# Shaping a nanobody against nitrogen regulatory protein P-II

The target is P-II, a signalling protein that helps regulate nitrogen metabolism. The site is a mostly helical patch with charged residues around it.

Target sequence: MKKIEAIIKPFKLDEVKQALLAFDVMGLTVTEAKGFGPKNARTEFYRGVGYDLDFIPAVKIEVTLDDGASGAVVEAIRQAATTGGAGDGKIFVSSVEKVVRIRTGETGRDAI

Starting nanobody: EVQLVESGGGLVQAGGSLRLSCVASGISLEGSPLAWYRQPPGNERDWVATINGGQTLDADSVKGRFTVSRDNAKNTLYLQMNSLEPEDTATYYCWDNRRSIWGQGTLVTVSS

A model of the two together, with the target as the first chain:
């Protein structure tokens, strides 16, 4: 099992969701986030006041998949989320030892 | 009863071409997302390419060199590999997403 965590620009959320539906990915979780990078902070310092621009709004998408499904899904997210500019985000892929569905206690593939 | 069998691997010189096949028995591949993965010696299994509903995705490392296709009448997934490099040396596996099954793999060795 693989867990995919994608940090993307908020306005890309709908496009990423549609790309995932094309791969029959129905279960995903979205979390509001803010990102920080030294380049973004330094580039905007001459605006003077309020370094709120140091943090960039983002969303985190989480989905869990079989190992063999993960490669195409990562690429589909990347293509849907990219603008070519700063702050496009990152995709993290990790191995998941166990998944448990809270309602039923089902594990593994049956839990997703 | 249900299985995927890869073939077409072998030894090829750099710059050469190979065509891999993955034949399914006991199931139909039609309608399923299908993928190729490869496992270089001593490394983890890496995603290569996926075909889903006539759309294809491929890893940047093989873009423009490898082409995934399917022939539903022959129940077969293909990978055309051109301009092979020594770094392409790996065992290649096919994956059927609908049934979450792997093939047994076919070894490709690219000599310099």
């Amino acid at each position: 099992m693989k867990k995919i965590e994608a940090i993307i620009k908020p306005f890309k959320l709908d496009e990423v969701k549609q790309a995932l539906l094309a791969f029959d990915v129905m279960g995903l979780t979205v979390t509001e986030a803010k990102g920080f990078g030294p380049k973004n902070a330094r580039t905007e310092f001459y605006r003077g006041v309020g370094y709120d621009l140091d943090f960039i709004p983002a969303v985190k998408i989480e989905v869990t998949l079989d190992d063999g499904a993960s490669g195409a899904v990562v690429e589909a997210i990347r293509q849907a989320a990219t603008t070519g500019g700063a702050g496009d985000g990152k995709i993290f892929v990790s191995s998941v030892e166990k998944v448990v569905r809270i309602r039923t206690g089902e594990t593994g593939r049956d839990a997703i | 009863e249900v299985q995927l069998v890869e073939s077409g691997g072998g030894l090829v010189q750099a710059g050469g071409s190979l065509r891999l096949s993955c034949v399914a028995s006991g199931i139909s591949l039609e309608g399923s997302p299908l993928a190729w993965y490869r496992q270089p010696p001593g490394n983890e299994r890496d995603w290569v390419a996926t075909i889903n509903g006539g759309q294809t995705l491929d890893a940047d490392s093989v873009k423009g060199r490898f082409t995934v296709s399917r022939d539903n009448a022959k129940n077969t997934l293909y990978l055309q590999m051109n301009s092979l490099e020594p770094e392409d040396t790996a065992t290649y596996y096919c994956w059927d997403n609908r049934r979450s099954i792997w093939g047994q793999g076919t070894l490709v060795t690219v000599s310099s």

Every structure here is computed, and every verdict on binding comes from a prediction rather than a measurement. Numbering runs sequentially along each chain, not by an antibody scheme.

The site includes the target's Phe23, Gly68, Ala69 and Ala72, along with its charged Asp24, Asp66, Glu75 and Arg109. All swaps are in the nanobody's binding loops, CDR1, CDR2 and CDR3, and each step builds on the best design so far.

## CDR2 and CDR3 across the site

Q: What does W95F/S100F do in CDR3?

A: The modelled interaction gets much weaker. Trp95 originally rests against the target's Asp66 and Gly68 and hydrogen-bonds to the Gly68 backbone, while Ser100 bonds to target Asp66 and Arg109. Phenylalanine side chains cannot make these bonds, which may be why no reliable pose emerges.

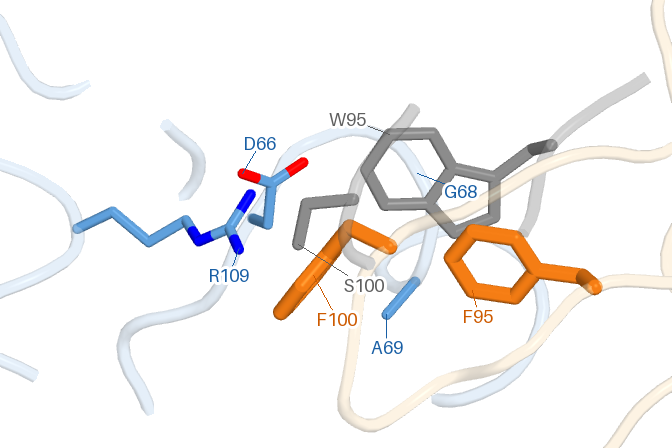
W95F/S100F near target Asp66, Gly68 and Arg109, with old side chains gray, new ones orange and target residues blue. Each close-up shows one of several predicted models, with close polar atoms joined by dashes; the text follows the consensus of the predictions, so the two can differ.

Q: How does A35S/T50M/N52R/D58E fare across CDR1 and CDR2?

A: It greatly weakens the modelled interaction, leaving the nanobody's placement uncertain. Beforehand, Thr50 sits against target Ala72, and Asn52 meets target Phe23 and the Ala22 backbone. Longer side chains might crowd this area, but no swap is isolated.

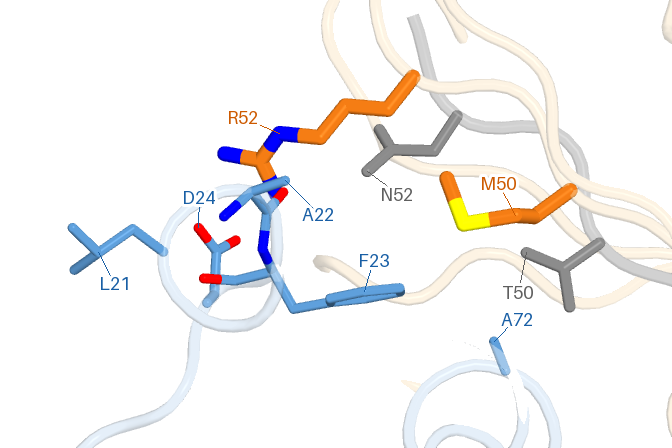
T50M and N52R beside target Ala22, Phe23 and Ala72.

Q: What comes of T50N/N52D/R99L/S100P?

A: A far weaker modelled interaction, with no dependable pose. Proline removes the Ser100 hydroxyl facing target Asp66 and Arg109, though the CDR2 swaps could matter as much.

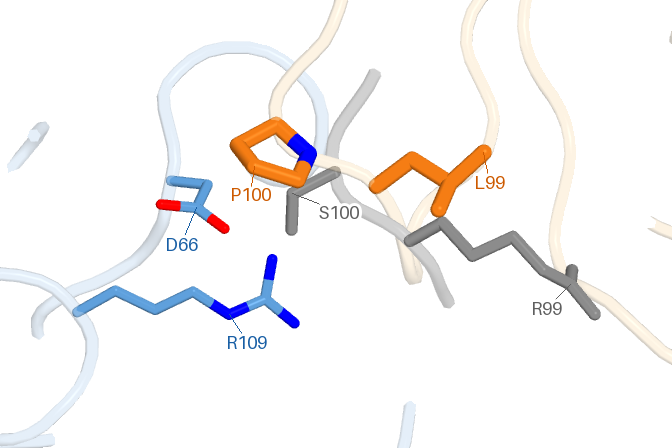
R99L and S100P overlaid on the earlier pose, near target Asp66 and Arg109.

Q: What about N52D/R98K?

A: The modelled interaction weakens sharply, and the new contacts are unknown. Arg98 only grazes target Arg109, and lysine keeps its charge. Suspicion therefore falls on Asp52, which may bring negative charge too near target Asp24.

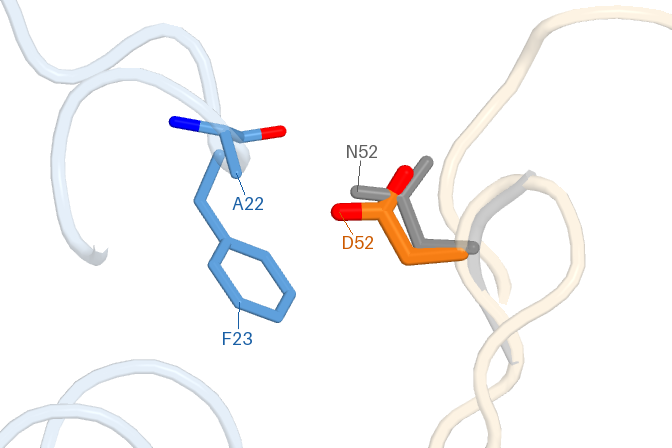
N52D laid onto the earlier pose, beside target Ala22 and Phe23.

Q: How does D58L/S100E compare?

A: The modelled interaction is much weaker. Asp58 in CDR2 only brushes target Glu75, whereas Ser100 makes hydrogen bonds. Glutamate there might be repelled by target Asp66, but no trustworthy pose confirms this.

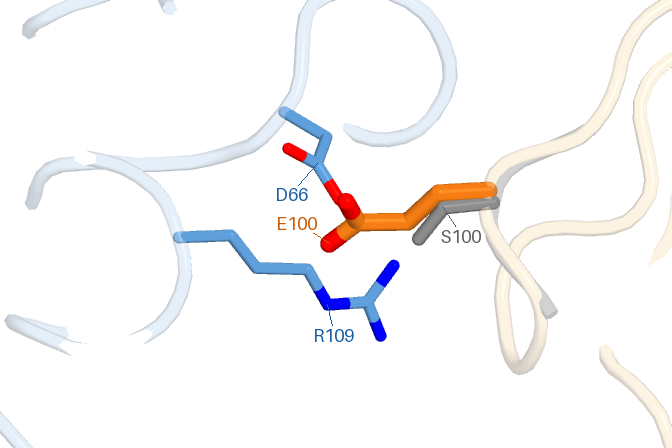
S100E superimposed on the earlier pose, with target Asp66 and Arg109.

Q: What follows from T50S/N97V/R99G/S100D?

A: The modelled interaction loses a great deal of strength, and the pose becomes uncertain. Ser50 lacks threonine's methyl group near target Ala72, and Asp100 would set an acid beside target Asp66. Either could contribute.

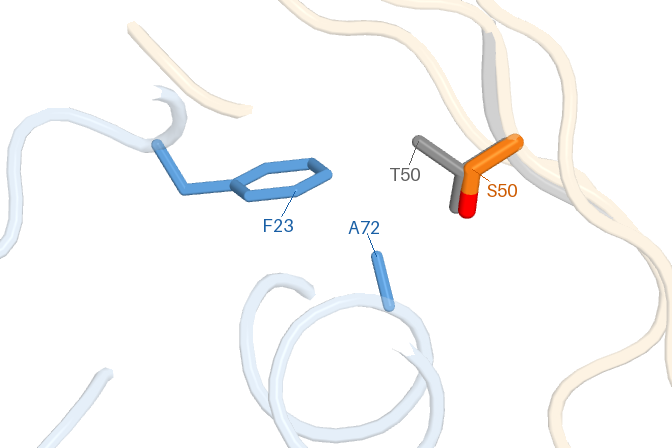
T50S on the earlier pose, near target Phe23 and Ala72.

## Around target Phe23 and Gly68

Q: What does L57N do alone?

A: It makes the modelled interaction far weaker, with no convincing placement. Leu57 in CDR2 lies against the target's Phe23, Ala72, Glu75 and Ala76. Asparagine is similar in size but polar, suggesting that this patch prefers a hydrocarbon.

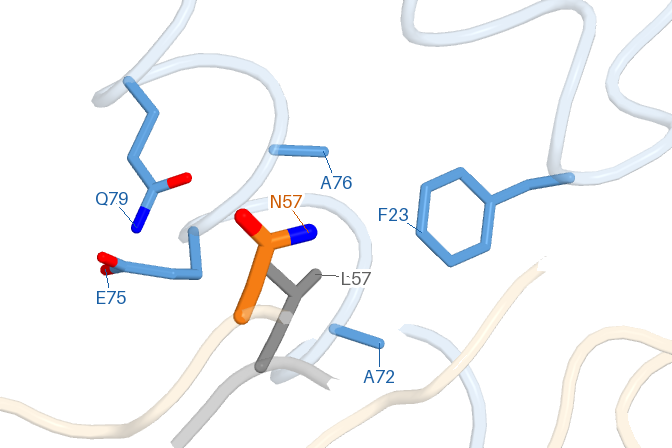
L57N among target Phe23, Ala72, Glu75 and Ala76.

Q: And T50D/L57I/N97R/R98Y?

A: The modelled interaction weakens greatly, and no pose is dependable. Asp50 would put a charge against target Ala72, while isoleucine branches closer to the backbone than Leu57 does. Their effects cannot be separated from the CDR3 swaps near target Arg109.

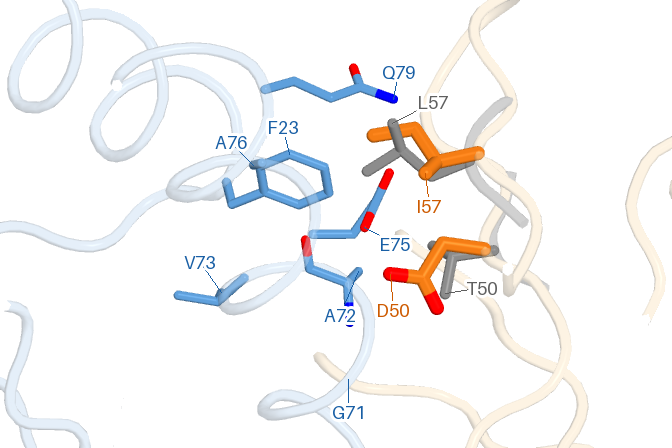
T50D and L57I overlaid on the earlier pose, with target Phe23, Ala72 and Glu75.

Q: Where does N52W/L57V/W95S/S100Q lead?

A: To a much weaker modelled interaction and an unresolved pose. This step shrinks Leu57 and Trp95, which cover target Phe23 and Gly68 respectively, and adds bulk near target Ala22. Poor shape matching is a plausible cause.

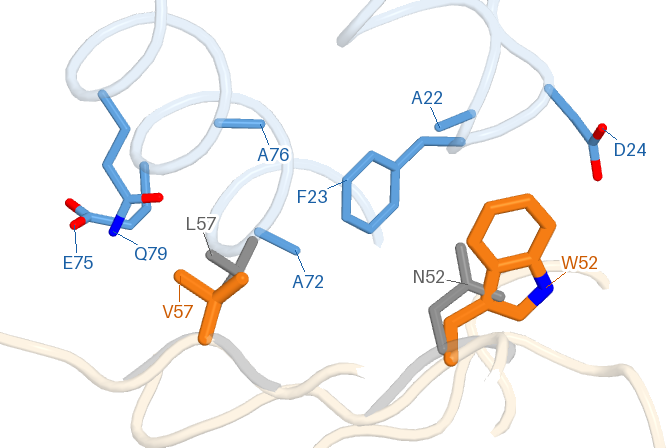
N52W and L57V placed on the earlier pose, near target Ala22, Phe23 and Ala72.

Q: What happens with L57A?

A: The modelled interaction gets far weaker, without a credible pose. Alanine is nonpolar but probably too short to span target Phe23 and Ala76. Taken with L57N, this suggests that both size and hydrophobicity matter here.

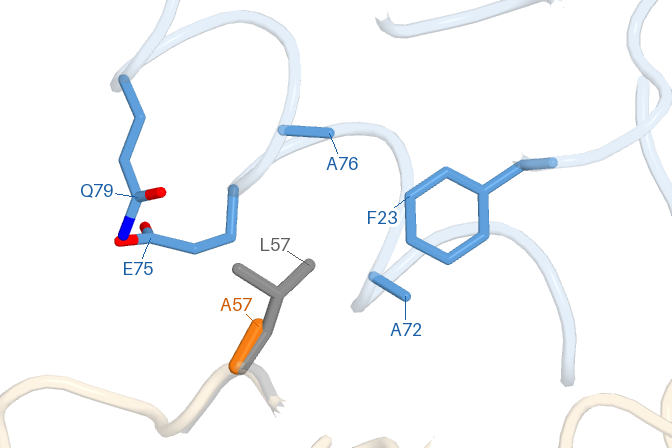
L57A on the earlier pose, facing target Phe23, Ala72 and Ala76.

Q: How does W95D fare?

A: It weakens the modelled interaction severely and leaves the placement in doubt. Target Gly68 has no side chain, so a broad ring can lie close to its backbone. Aspartate presumably loses that fit while bringing like charge toward target Asp66.

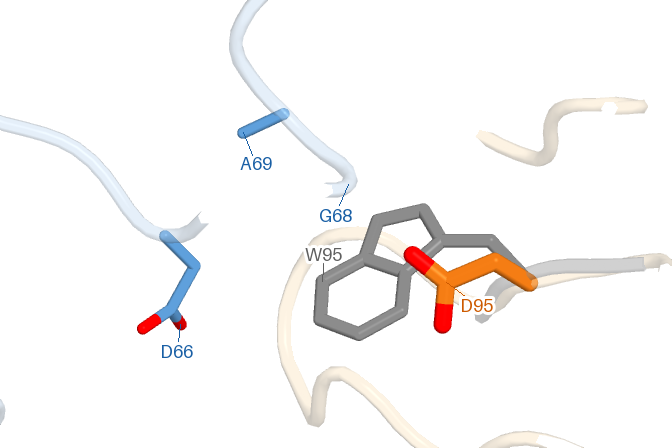
W95D laid onto the earlier pose, by target Asp66, Gly68 and Ala69.

## The rim of the site

Q: What is the effect of D58K/S100G?

A: The modelled interaction gets stronger, and both swaps are carried forward. Lys58 only brushes target Glu75, as aspartate did, but its opposite charge may help. Gly100 gives up serine's hydrogen bonds, while the binder's Asn97 backbone gains one to target Arg109. Either swap could be responsible.

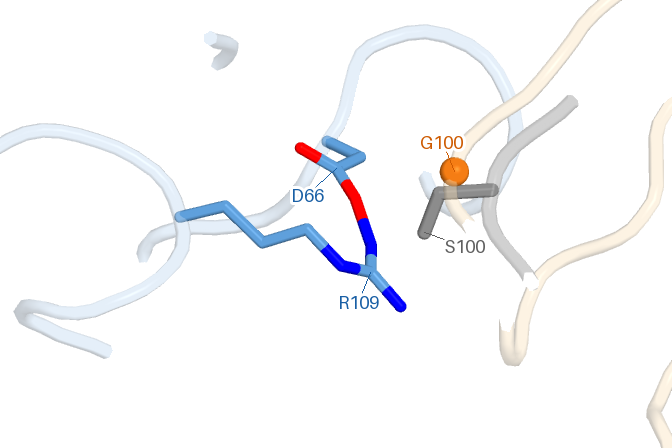
S100G beside target Asp66 and Arg109.

Q: What does Q55V change in CDR2?

A: The modelled interaction stays about the same, so the swap is not kept. Gln55 leans on target Phe23, whereas valine finds no lasting contact. That packing seems to matter little in this design.

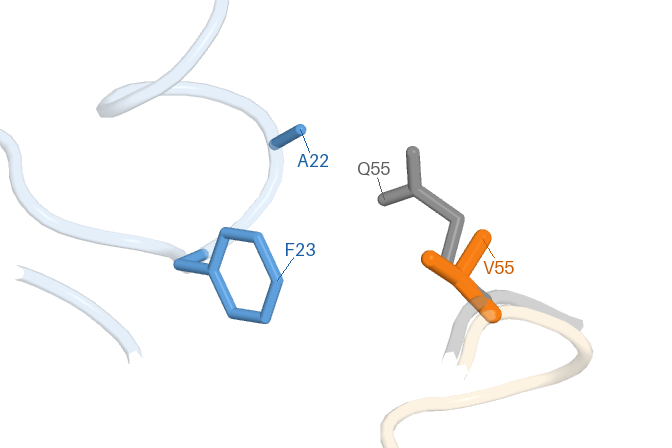
Q55V near target Ala22 and Phe23.

Q: How about N52G?

A: It strengthens the modelled interaction and joins the best design so far. The hydrogen bond from Asn52 to the target's Ala22 backbone disappears, but binder Pro33 now meets target Phe23 and Asp24, and Thr50 also reaches Phe23. Removing the side chain may let these neighbours settle closer.

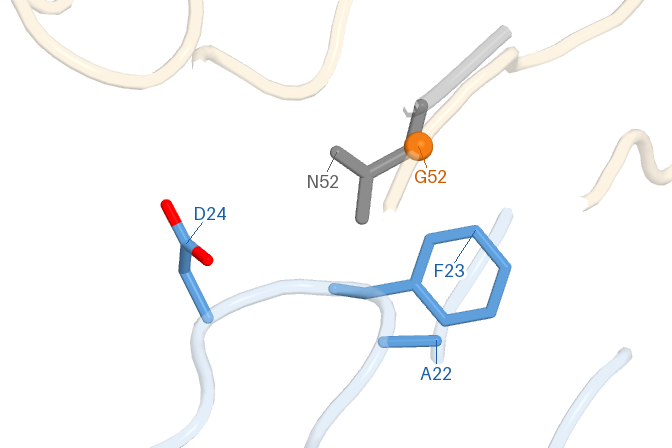
N52G beside target Ala22, Phe23 and Asp24.

Q: What results from P33M/G52N/Q55V/G100N?

A: A stronger modelled interaction, so all four swaps are kept. Met33 in CDR1 retains proline's contact with target Phe23 and trades Asp24 for Ala69. The restored Asn52 hydrogen-bonds to target Asp24 and the Ala22 backbone, and Val55 now rests on Phe23.

In CDR3, Asn100 bonds to target Asp66 and lies against Arg109, both of which glycine scarcely reached, and binder Asn97 adds a bond to Arg109. These gains apparently outweigh losing binder Gly53's backbone bond to target Ala22 and Trp95's contact with Asp66. No single swap can take the credit.

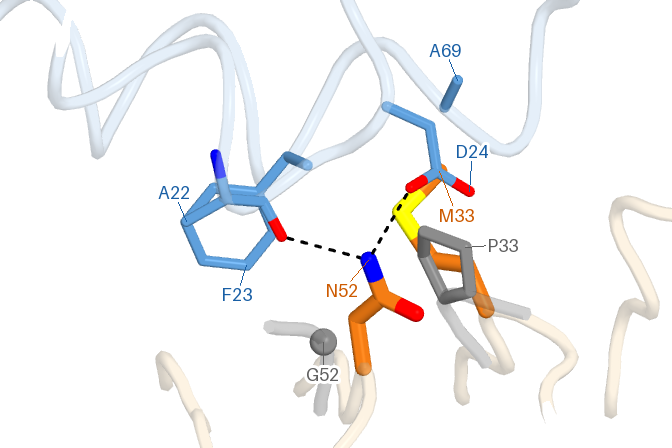
P33M and G52N with target Ala22, Phe23, Asp24 and Ala69.

## The nonpolar centre and target Arg109

Q: How does T50V/V55I/K58L/W95Y compare?

A: The modelled interaction is far weaker. Val50 keeps threonine's contacts, Ile55 adds target Ala22, and Leu58 stays peripheral, but Tyr95 covers target Gly68 without Ala69. Binder Leu57 also loses target Ala72, while Asn97 and Asn100 lose bonds to target Arg109 and Asp66 respectively, suggesting widespread loosening.

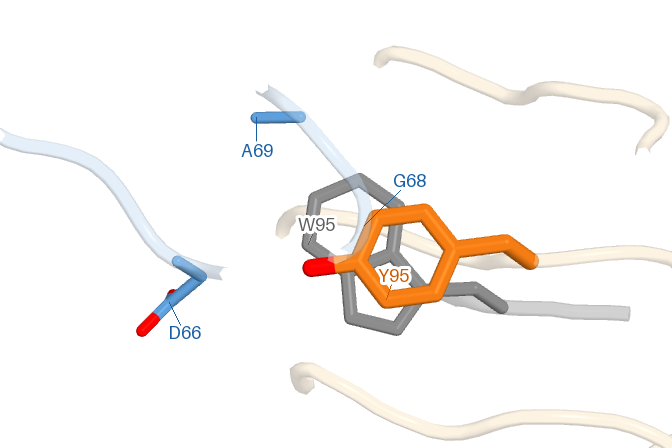
W95Y near target Asp66, Gly68 and Ala69.

Q: What does R98M do?

A: It leaves the modelled interaction essentially unchanged, and Arg98 stays. Both residues hydrogen-bond to target Arg109 through their backbone, which probably explains the tolerance.

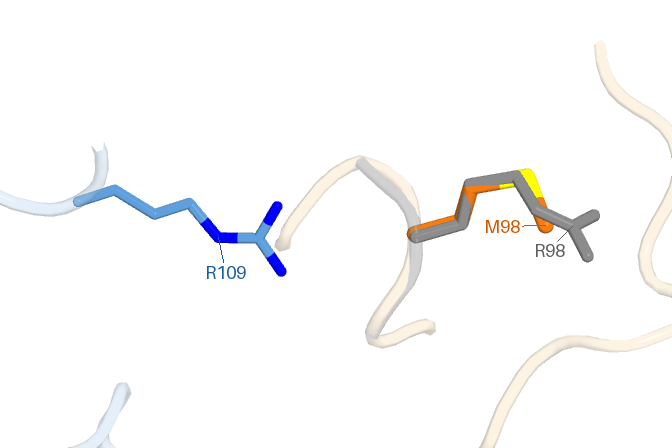
R98M beside target Arg109.

Q: What happens with M33L/T50D/V55F/R99S?

A: The modelled interaction becomes much weaker, with no reliable pose, and the swaps are dropped. Met33, Thr50 and Val55 all lie against target Phe23, so this step reshapes its surroundings and adds a charge. Burying Asp50 may be costly, though that swap is never tested alone.

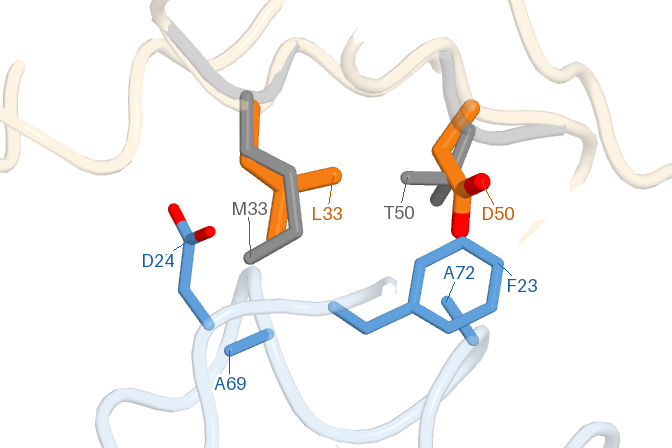
M33L and T50D overlaid on the earlier pose, near target Phe23, Ala69 and Ala72.

## The whole interface

The best design overall carries P33M/Q55V/D58K/S100N, with Asn52 back in place. Its modelled interaction is far stronger than the starting nanobody's.

Final sequence: EVQLVESGGGLVQAGGSLRLSCVASGISLEGSMLAWYRQPPGNERDWVATINGGVTLKADSVKGRFTVSRDNAKNTLYLQMNSLEPEDTATYYCWDNRRNIWGQGTLVTVSS

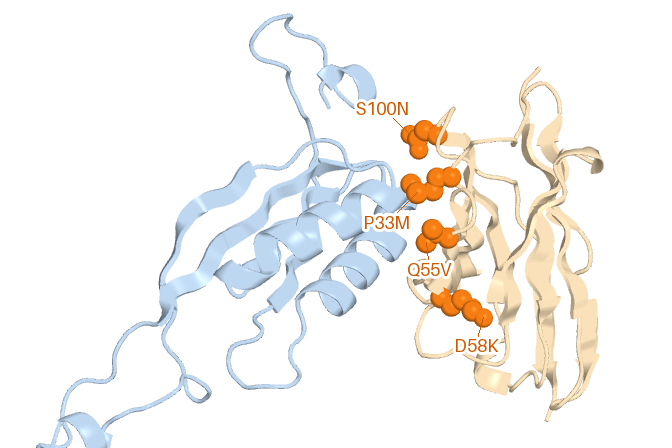
The final complex, with the target pale blue, the binder pale orange and side chains that differ from the start as orange spheres.

The predictions favor nonpolar cover for target Phe23, supplied by binder Met33, Val55 and Leu57 alongside a compact, uncharged Thr50. Over the target's Gly68 and neighbouring helix they favor aromatic rings: Trp95, supported by the framework's Tyr37, Trp47 and Trp102, which are never varied. Single swaps make the clearest case for keeping Leu57 and Trp95.

At the rim, the favored design uses neutral hydrogen-bonding side chains, Asn52, Asn97 and Asn100, against target Asp24, Asp66 and Arg109, although glycine can also serve at 52 or 100 in some settings. Binder Lys58 sits near target Glu75, and framework Asp60 forms a salt bridge with target Arg78.

The predictions argue against a small or polar residue at 57 and against replacing Trp95. Less certainly, because the evidence comes from combined swaps, they discourage acidic side chains at binder positions 50, 52 and 100.